# Designing a minibinder against a Lewinella DUF4286 protein

The target is a DUF4286 family protein from Lewinella sp. W8, and the sequence used here may be just one domain of it.

Target sequence: MSCLILWGKEPTIVGKLSNVRNKPLRMILYEVTVTVTEPQLEEKWLHWMKTVHIPDLLKTGLISSFDVKRLLEVDTLTYCFTYHFPDLRSYEAYREQHAPRLQQDTLDNFPNQLRASRRLFELM

The starting 64-residue minibinder: MSGLSKEEQRRVFEEFLREGKEAKSRGERERIAALLQEFIAKMDSEVFRELMEEHGDDFYELFQ

Co-folded model of the target and the binder:
Amino acid sequence: MSCLILWGKEPTIVGKLSNVRNKPLRMILYEVTVTVTEPQLEEKWLHWMKTVHIPDLLKTGLISSFDVKRLLEVDTLTYCFTYHFPDLRSYEAYREQHAPRLQQDTLDNFPNQLRASRRLFELM
Amino acid sequence: MSGLSKEEQRRVFEEFLREGKEAKSRGERERIAALLQEFIAKMDSEVFRELMEEHGDDFYELFQ
Repeated sequence: MSCLILWGKEPTIVGKLSNVRNKPLRMILYEVTVTVTEPQLEEKWLHWMKTVHIPDLLKTGLISSFDVKRLLEVDTLTYCFTYHFPDLRSYEAYREQHAPRLQQDTLDNFPNQLRASRRLFELM
Repeated sequence: MSGLSKEEQRRVFEEFLREGKEAKSRGERERIAALLQEFIAKMDSEVFRELMEEHGDDFYELFQ
């Protein structure tokens, strides 16, 4: 709330008090699963993800939230980045206006060093 | 952001992070994170990138 005073923005009602989770929301989850092919690359890649790539995605203004998970009980170095879009149109704008450049940035920085797969979900 | 200087934007961002660290509940932290994301979309890109280099760990902690 004090940040809203400094920023002057009206409060956004989010959270458990309003039972917002029970409203029909059509969020889109864009899941990118990434395997790092060589262990020595992990630290450099994660640093780049945290300081450059994820910030670039957030700056598009199209993503409402995200999570990052490391896959356990496997022999690979595999991470799952799930970006939350408020609706399908927001995801489509991301795909059309931003995704090619952002994916190219990854290829430019880590050529042949990552394997990635992508899934798209609608949250029911 | 047409009303905020780069230095003012830095102070607002840092205040969001401080409030997130001081949040007393998960719900409060999630609310702070959502508001920060709305602010980020409007921030100067260079200022945001510099803040992520300086405060990245605190930023990501807010989303846990």

The site takes in the target's N-terminal helix around Trp7, a helical stretch from His47 to Lys59, and a strand carrying Ser64 and Phe66. All structures and outcomes here are computed, so real binding may differ. Each design is compared with the parent, meaning the best design so far.

## The binder's second and third helices

The first substitution is p.Leu35His, in the binder's second helix, where leucine packs against target Leu4. Here is the call: predicted binding is about flat. Histidine finds no lasting partner, which suggests that the leucine contact contributes little. The parent stays.

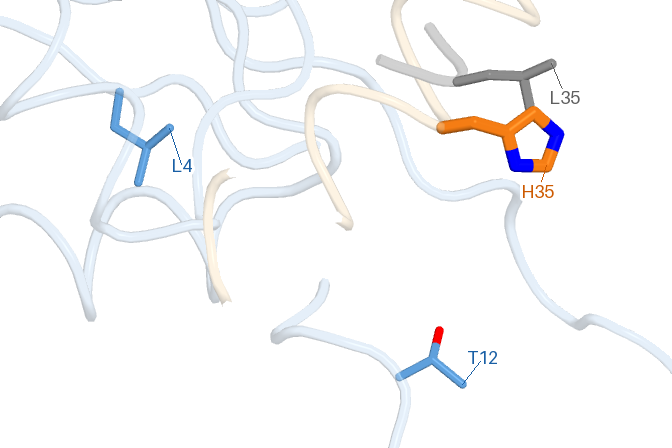
Binder p.Leu35His near target Leu4 and Thr12, with the old side chain gray, the new one orange and target residues blue. These views use one predicted model apiece and draw its polar contacts as dashes; the discussion ignores those that don't recur across predictions.

Next is p.Met52Gly, removing a third-helix side chain that rests on target Pro55. Per the model, it probably boosts affinity. Glycine only grazes target Thr51, but the binder repositions, and its Gln37 trades a hydrogen bond with the backbone of target Ser64 for bonds to the backbones of Leu58 and Ile63. Losing bulk may let the helices settle differently. This becomes the parent.

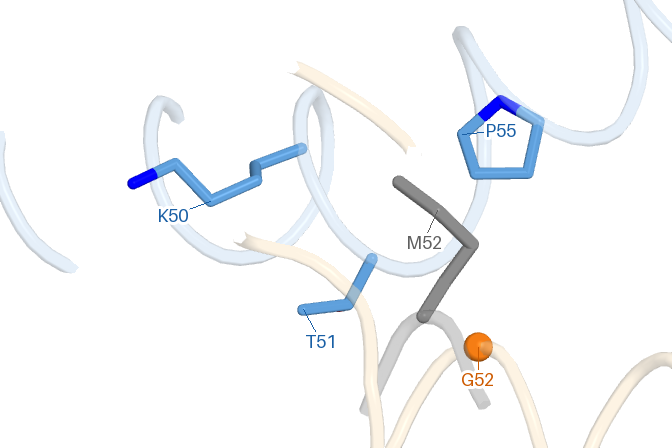
Binder p.Met52Gly beside target Lys50, Thr51 and Pro55.

Binder Ile40, in the second helix, packs against target Lys59 and hydrogen-bonds to it through its own backbone. My guess from the prediction is that p.Ile40Pro greatly weakens binding. The model cannot place the variant reliably. Proline lacks an amide hydrogen and restricts the backbone, so it may distort this attachment point.

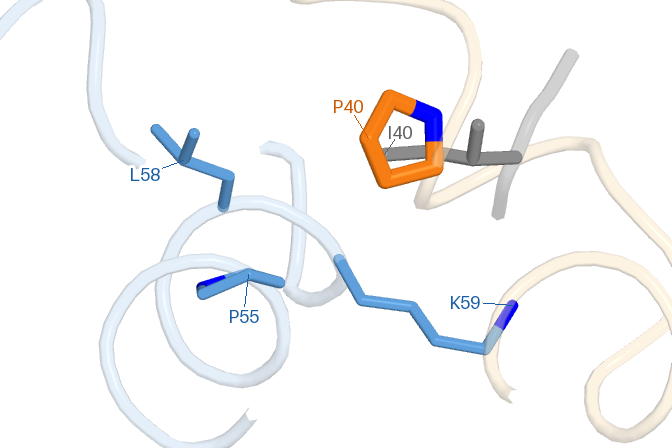
Binder p.Ile40Pro with target Pro55, Leu58 and Lys59.

Binder Arg49, in the third helix, forms a salt bridge with target Asp56. With p.Arg49Lys, the modelled complex seems more loosely bound. Lysine keeps the charge but holds no steady contact, perhaps because it lacks arginine's reach and broad hydrogen-bonding group.

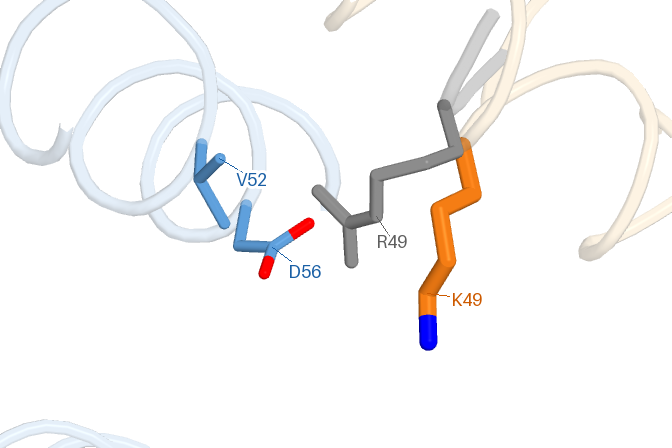
Binder p.Arg49Lys near target Val52 and Asp56.

The same salt-bridging arginine is then changed by p.Arg49Tyr. What follows for predicted binding is severe impairment. Tyrosine packs against target Pro55 and Asp56 and hydrogen-bonds to the latter, while the pose shifts. A neutral ring is apparently a poor replacement for the charge pair in this parent, so Arg49 stays.

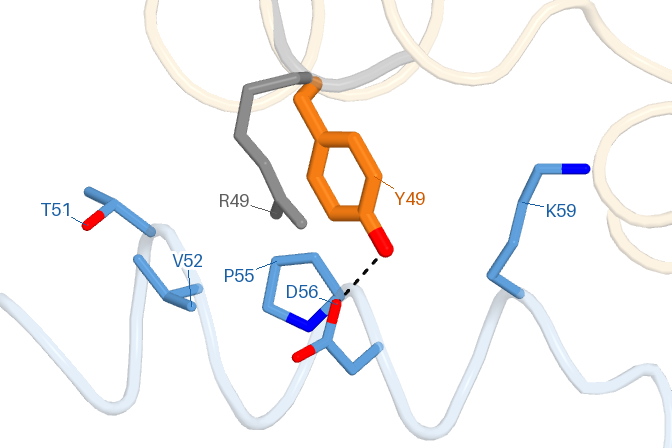
Binder p.Arg49Tyr near target Thr51, Val52, Pro55, Asp56 and Lys59, with the old binder laid onto the new pose.

## Around target Leu58, Phe66 and Pro55

Binder Phe63, late in the third helix, packs against target Leu58 and Phe66 and shares a backbone hydrogen bond with Phe66. Here is the call for p.Phe63Met: predicted binding is up. Methionine keeps only the Leu58 contact, and binder Ile40 now reaches Leu58 too, although the salt bridge from binder Asp57 to target Lys50 goes. A flexible hydrophobic chain may let its neighbors fit better around that leucine. Met63 is carried forward.

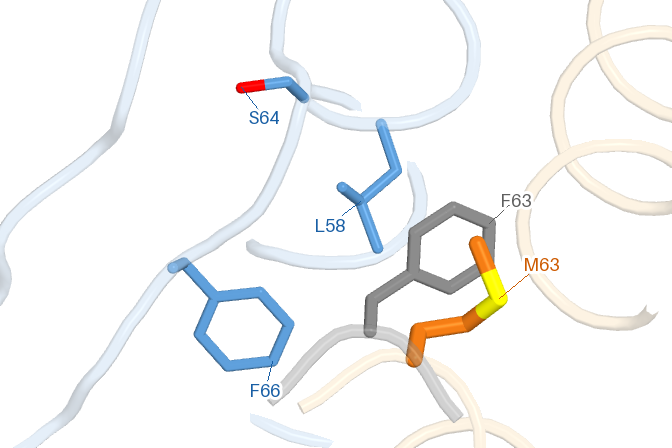
Binder p.Phe63Met against target Leu58, Ser64 and Phe66.

That methionine, resting on target Leu58, next undergoes p.Met63Tyr. Per the model, this probably lowers affinity sharply. Tyrosine touches target Leu58, Ser65 and Phe66, but the binder moves, and its Ile40 loses Leu58 while its Gln64 loses Phe66. With this parent's side chains around it, the ring may be hard to accommodate.

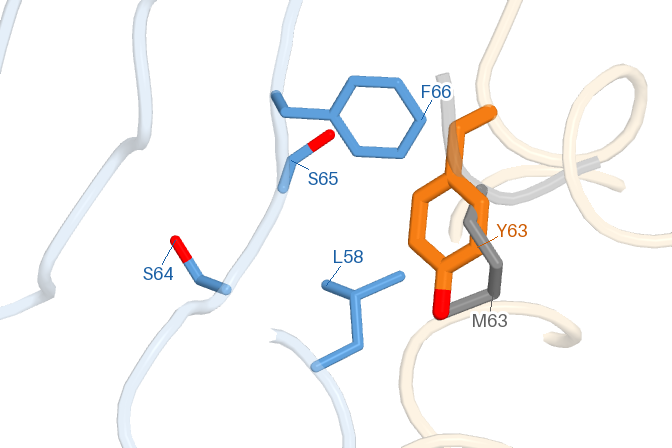
Binder p.Met63Tyr with target Leu58, Ser64, Ser65 and Phe66, the old binder laid onto the new pose.

The substitution p.Gly52Met restores the original residue where the binder's glycine just brushes target Thr51. My guess, going by the model, is that it weakens binding. Methionine regains target Pro55, but the pose shifts, binder Gln37 returns to target Ser64, and binder Ile40 leaves Leu58. The local gain seems to cost a better fit elsewhere.

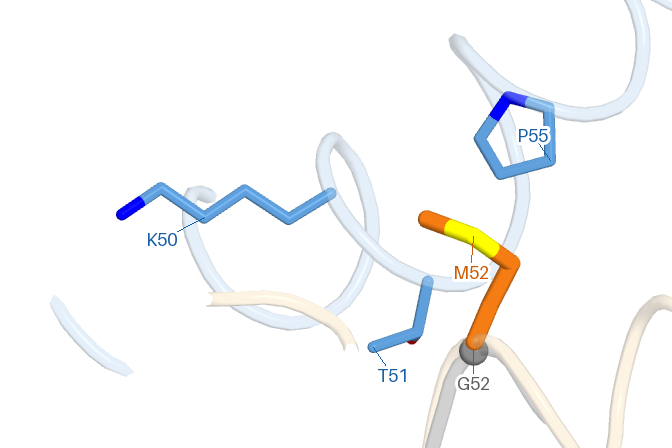
Binder p.Gly52Met near target Lys50, Thr51 and Pro55, with the old binder laid onto the new pose.

Binder Met63 still packs against target Leu58. With p.Met63Arg, the predicted complex seems far more loosely bound. Arginine keeps that contact and hydrogen-bonds to the backbones of target Ile63 and Ser64, while binder Gln37 loses its bond to Ile63. Competition with the glutamine, or a charge beside a hydrophobic patch, could explain the cost.

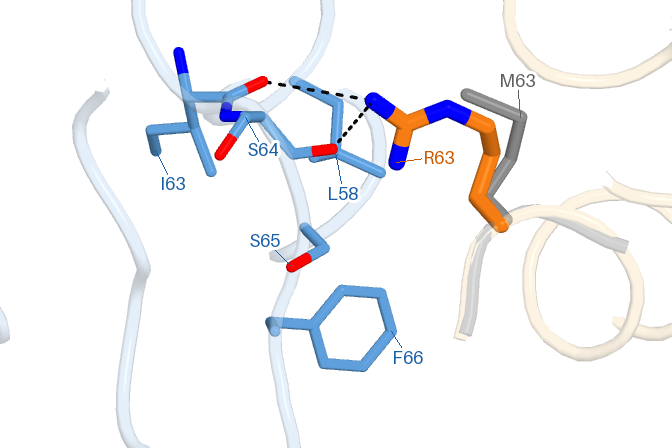
Binder p.Met63Arg with target Leu58, Ile63, Ser64, Ser65 and Phe66.

## The helical face from Lys50 to Lys59

The binder is now changed by p.Gly52Asn, p.Asp57His, p.Tyr60Asp and p.Gln64Phe together. Its Gly52 and Asp57 lightly touch target Thr51, its Tyr60 packs against Lys50, Ile54 and Phe66, and its Gln64 lies on Phe66. What follows for predicted binding is major impairment, with no dependable pose. Replacing a well-packed ring with a small acid is a plausible cause, but the substitutions cannot be separated.

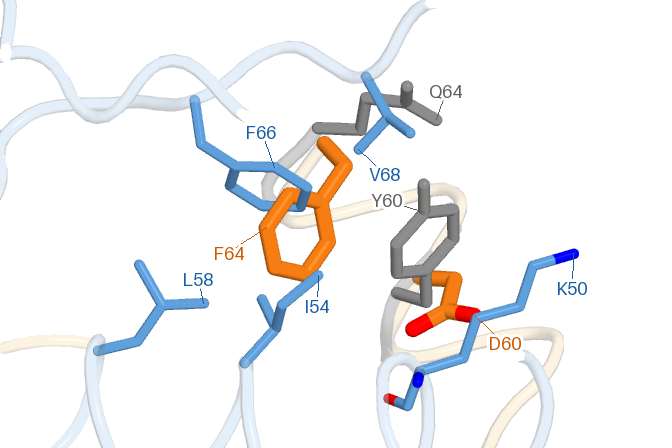
Binder p.Gln64Phe and p.Tyr60Asp near target Lys50, Ile54, Leu58, Phe66 and Val68, with the variant laid onto the earlier design's pose.

Another design combines p.Ala41Val, p.Met43Phe, p.Phe48Glu and p.Arg49Gln. In the parent, Ala41 grazes target Lys59, the Met43 backbone hydrogen-bonds to it, Phe48 packs against Pro55 and Lys59, and Arg49 pairs with Asp56. Here is the call: predicted binding is far down. No convincing complex emerges. Losing hydrophobic cover and a salt bridge together may be too much, though no single change can be blamed.

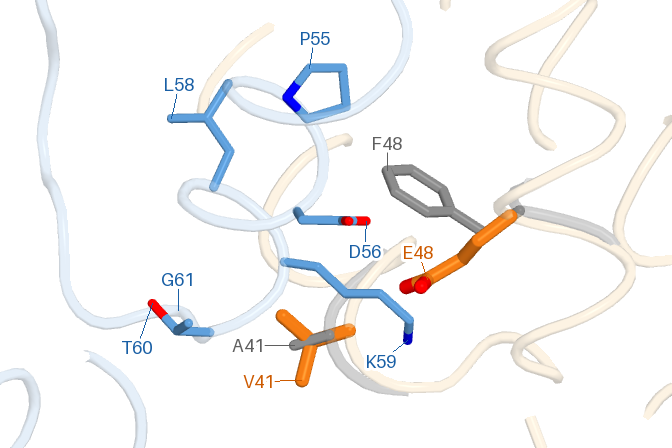
Binder p.Phe48Glu and p.Ala41Val near target Pro55, Asp56, Leu58, Lys59 and Gly61, with the variant laid onto the earlier design's pose.

Then comes p.Ile40Leu, where the binder's isoleucine packs against target Leu58 and Lys59 and keeps its backbone bond to Lys59. Per the model, this probably cuts affinity substantially. Leucine makes the same contacts, the pose shifts, and binder Asp57 regains its salt bridge with target Lys50. The contacts don't explain the drop, although isoleucine's particular branching may matter.

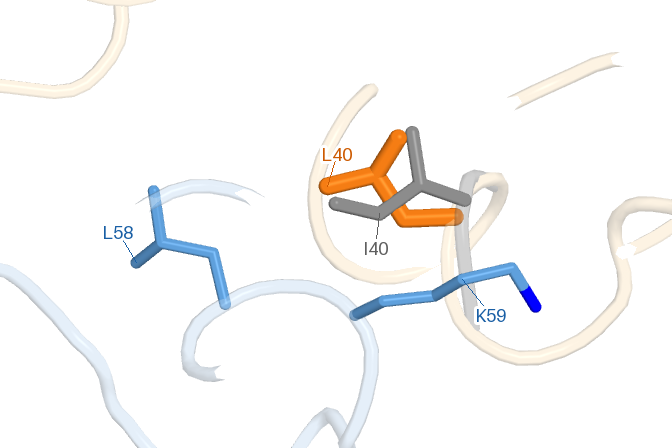
Binder p.Ile40Leu against target Leu58 and Lys59, with the old binder laid onto the new pose.

## From Trp7 across to the strand

Binder Lys42, at the end of the second helix, has no stable target partner. My guess from the computed result is that p.Lys42Gln strengthens binding. Glutamine lightly touches target Trp7 and Lys59, and the binder shifts so that its first helix engages, with Val12 on target Leu6 and Trp7 and Glu15 on Cys3. Removing a positive charge near target Lys59 may ease the approach. This is the new parent.

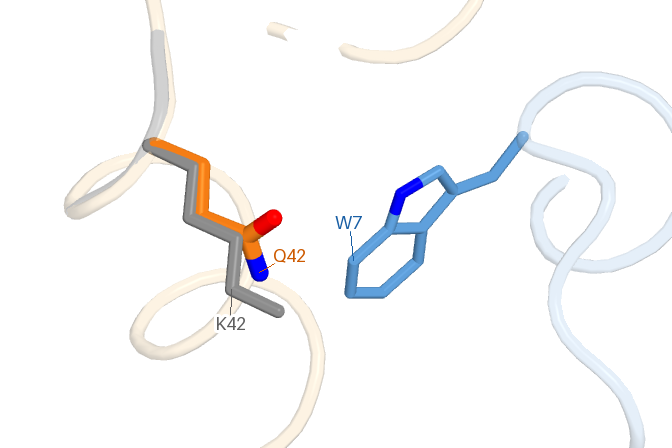
Binder p.Lys42Gln near target Trp7, with the old binder laid onto the new pose.

In this parent, binder Gly52 still only skims target Thr51. With p.Gly52Met, the modelled complex seems more loosely bound. Methionine reaches target Pro55, and binder Arg49 gains a salt bridge with Asp56. However, binder Gln37 again trades target Leu58 and Ile63 for Ser64, and binder Ile40 loses Leu58, so the same tradeoff seems to apply.

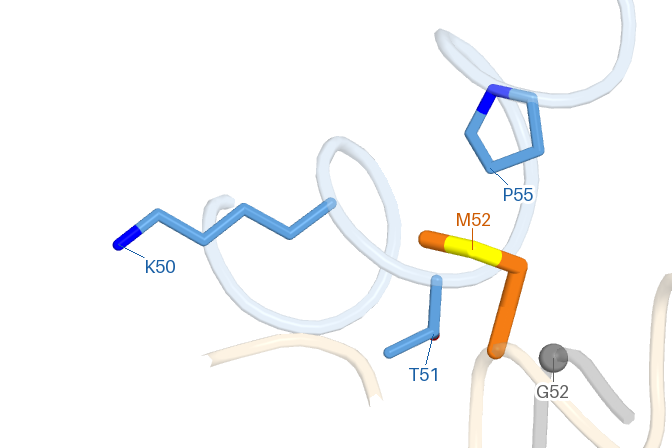
Binder p.Gly52Met beside target Lys50, Thr51 and Pro55.

Next, the binder is changed by p.Gln37Leu, p.Phe48Leu, p.Gly52Met and p.Met63Tyr. Beforehand, its Gln37 bonds to the backbones of target Leu58 and Ile63, its Phe48 covers Pro55 and Lys59, its Gly52 grazes Thr51, and its Met63 rests on Leu58. What follows for predicted binding is enhancement, and the whole set is carried forward.

Binder Leu37 now packs against target Leu58 and Ser64, Leu48 keeps Pro55 and Lys59, Met52 covers Thr51 and Pro55, and Tyr63 meets Phe66. Binder Glu53 also gains a hydrogen bond to target His47. Met52 and Tyr63 each fared worse as single substitutions, so context evidently matters. The new leucines may make room for them, or remove a reliance on Gln37's hydrogen bonds, but none of the changes can take the credit alone.

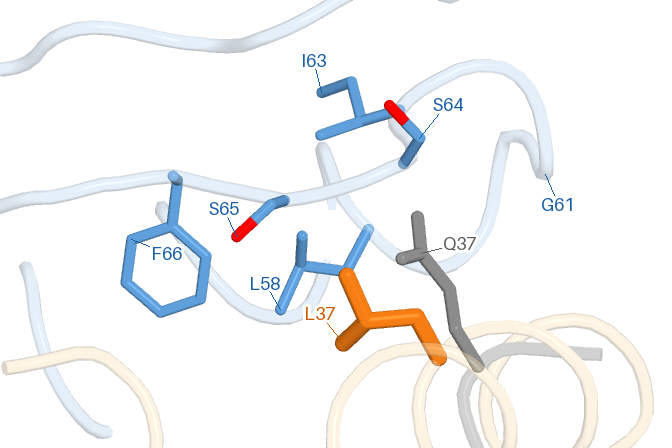
Binder p.Gln37Leu with target Leu58, Gly61, Ile63, Ser64, Ser65 and Phe66.

Binder Arg49 now hydrogen-bonds to the backbone of target Thr51 and packs against Val52. Here is the call for p.Arg49Met: predicted binding is roughly flat. Methionine makes only glancing contact with both. Arginine probably matters less here because this parent lacks the Asp56 salt bridge. The parent is kept.

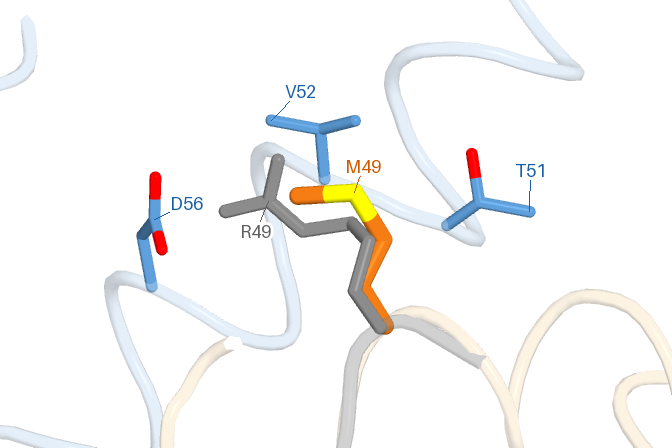
Binder p.Arg49Met near target Thr51, Val52 and Asp56.

The substitution p.Phe39Trp enlarges a second-helix ring that packs against target Trp7. Per the model, it probably does little to affinity. The tryptophan has no persistent contact, binder Leu4 and Val12 lose their packing on the target's N-terminal helix, and binder Leu37 gains target Ser65. That edge of the interface seems forgiving, and Phe39 stays.

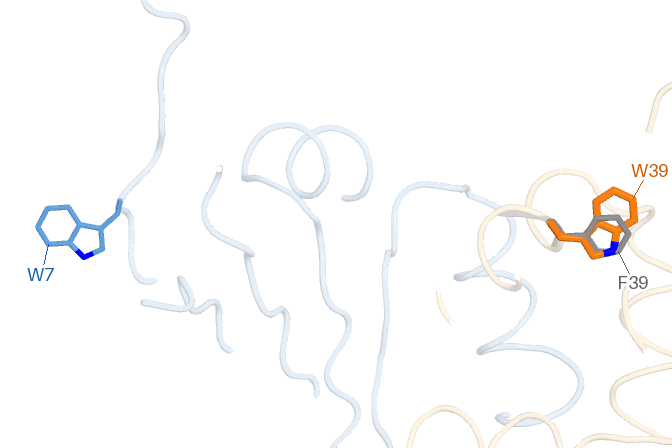
Binder p.Phe39Trp beside target Trp7.

Binder Leu37 sits against target Leu58 and Ser64. My guess from the prediction is that p.Leu37Val leaves binding essentially unchanged. Valine keeps both partners, so a smaller hydrophobic group appears sufficient. Elsewhere, binder Glu38 gains target Trp7, while binder Ile40 loses its backbone bond to Lys59 and binder Ser45 its packing there. Leu37 is retained.

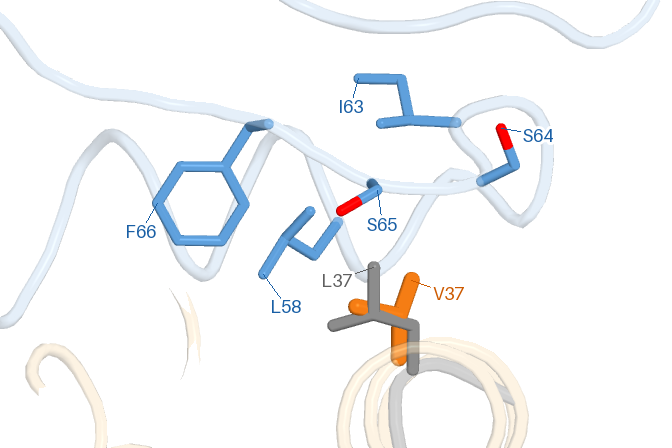
Binder p.Leu37Val with target Leu58, Ile63, Ser64, Ser65 and Phe66.

## What the target wants

The best design overall differs from the start by p.Gln37Leu, p.Lys42Gln, p.Phe48Leu and p.Phe63Tyr, with position 52 back at methionine. It is predicted to bind far better than the starting binder, and its interface is modelled with confidence.

Final sequence: MSGLSKEEQRRVFEEFLREGKEAKSRGERERIAALLLEFIAQMDSEVLRELMEEHGDDFYELYQ

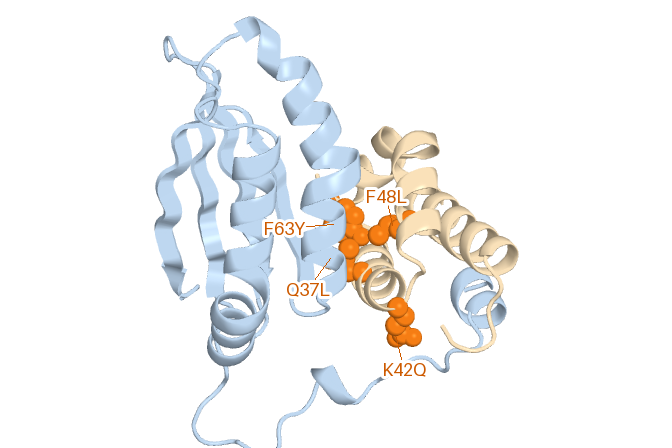
The final complex, with the target pale blue, the binder pale orange and side chains that differ from the start as orange spheres.

The predictions favor hydrophobic cover over target Pro55, Leu58 and Phe66. In the best binder, this comes from Leu37 (valine does about as well), Ile40, Leu48 and Met52, together with the rings of Phe59, Tyr60 and Tyr63. The backbones of binder Ile40 and Met43 hold target Lys59, and neutral glutamine is preferred to lysine at nearby position 42. Binder Val12, Glu15, Phe16 and Glu19 meet the target's N-terminal helix, while positions 35 and 39 tolerate the changes tried.

The predictions argue against proline or even leucine at binder position 40, arginine at 63, and replacing Arg49 while it pairs with target Asp56. The sets that put acids in place of binder Phe48 or Tyr60 also fare badly, though other changes came with them. Binder positions 52 and 63 are best chosen with their neighbors: glycine and methionine are favored alongside Gln37 and Phe48, whereas methionine and tyrosine do well in the design with leucines at 37 and 48.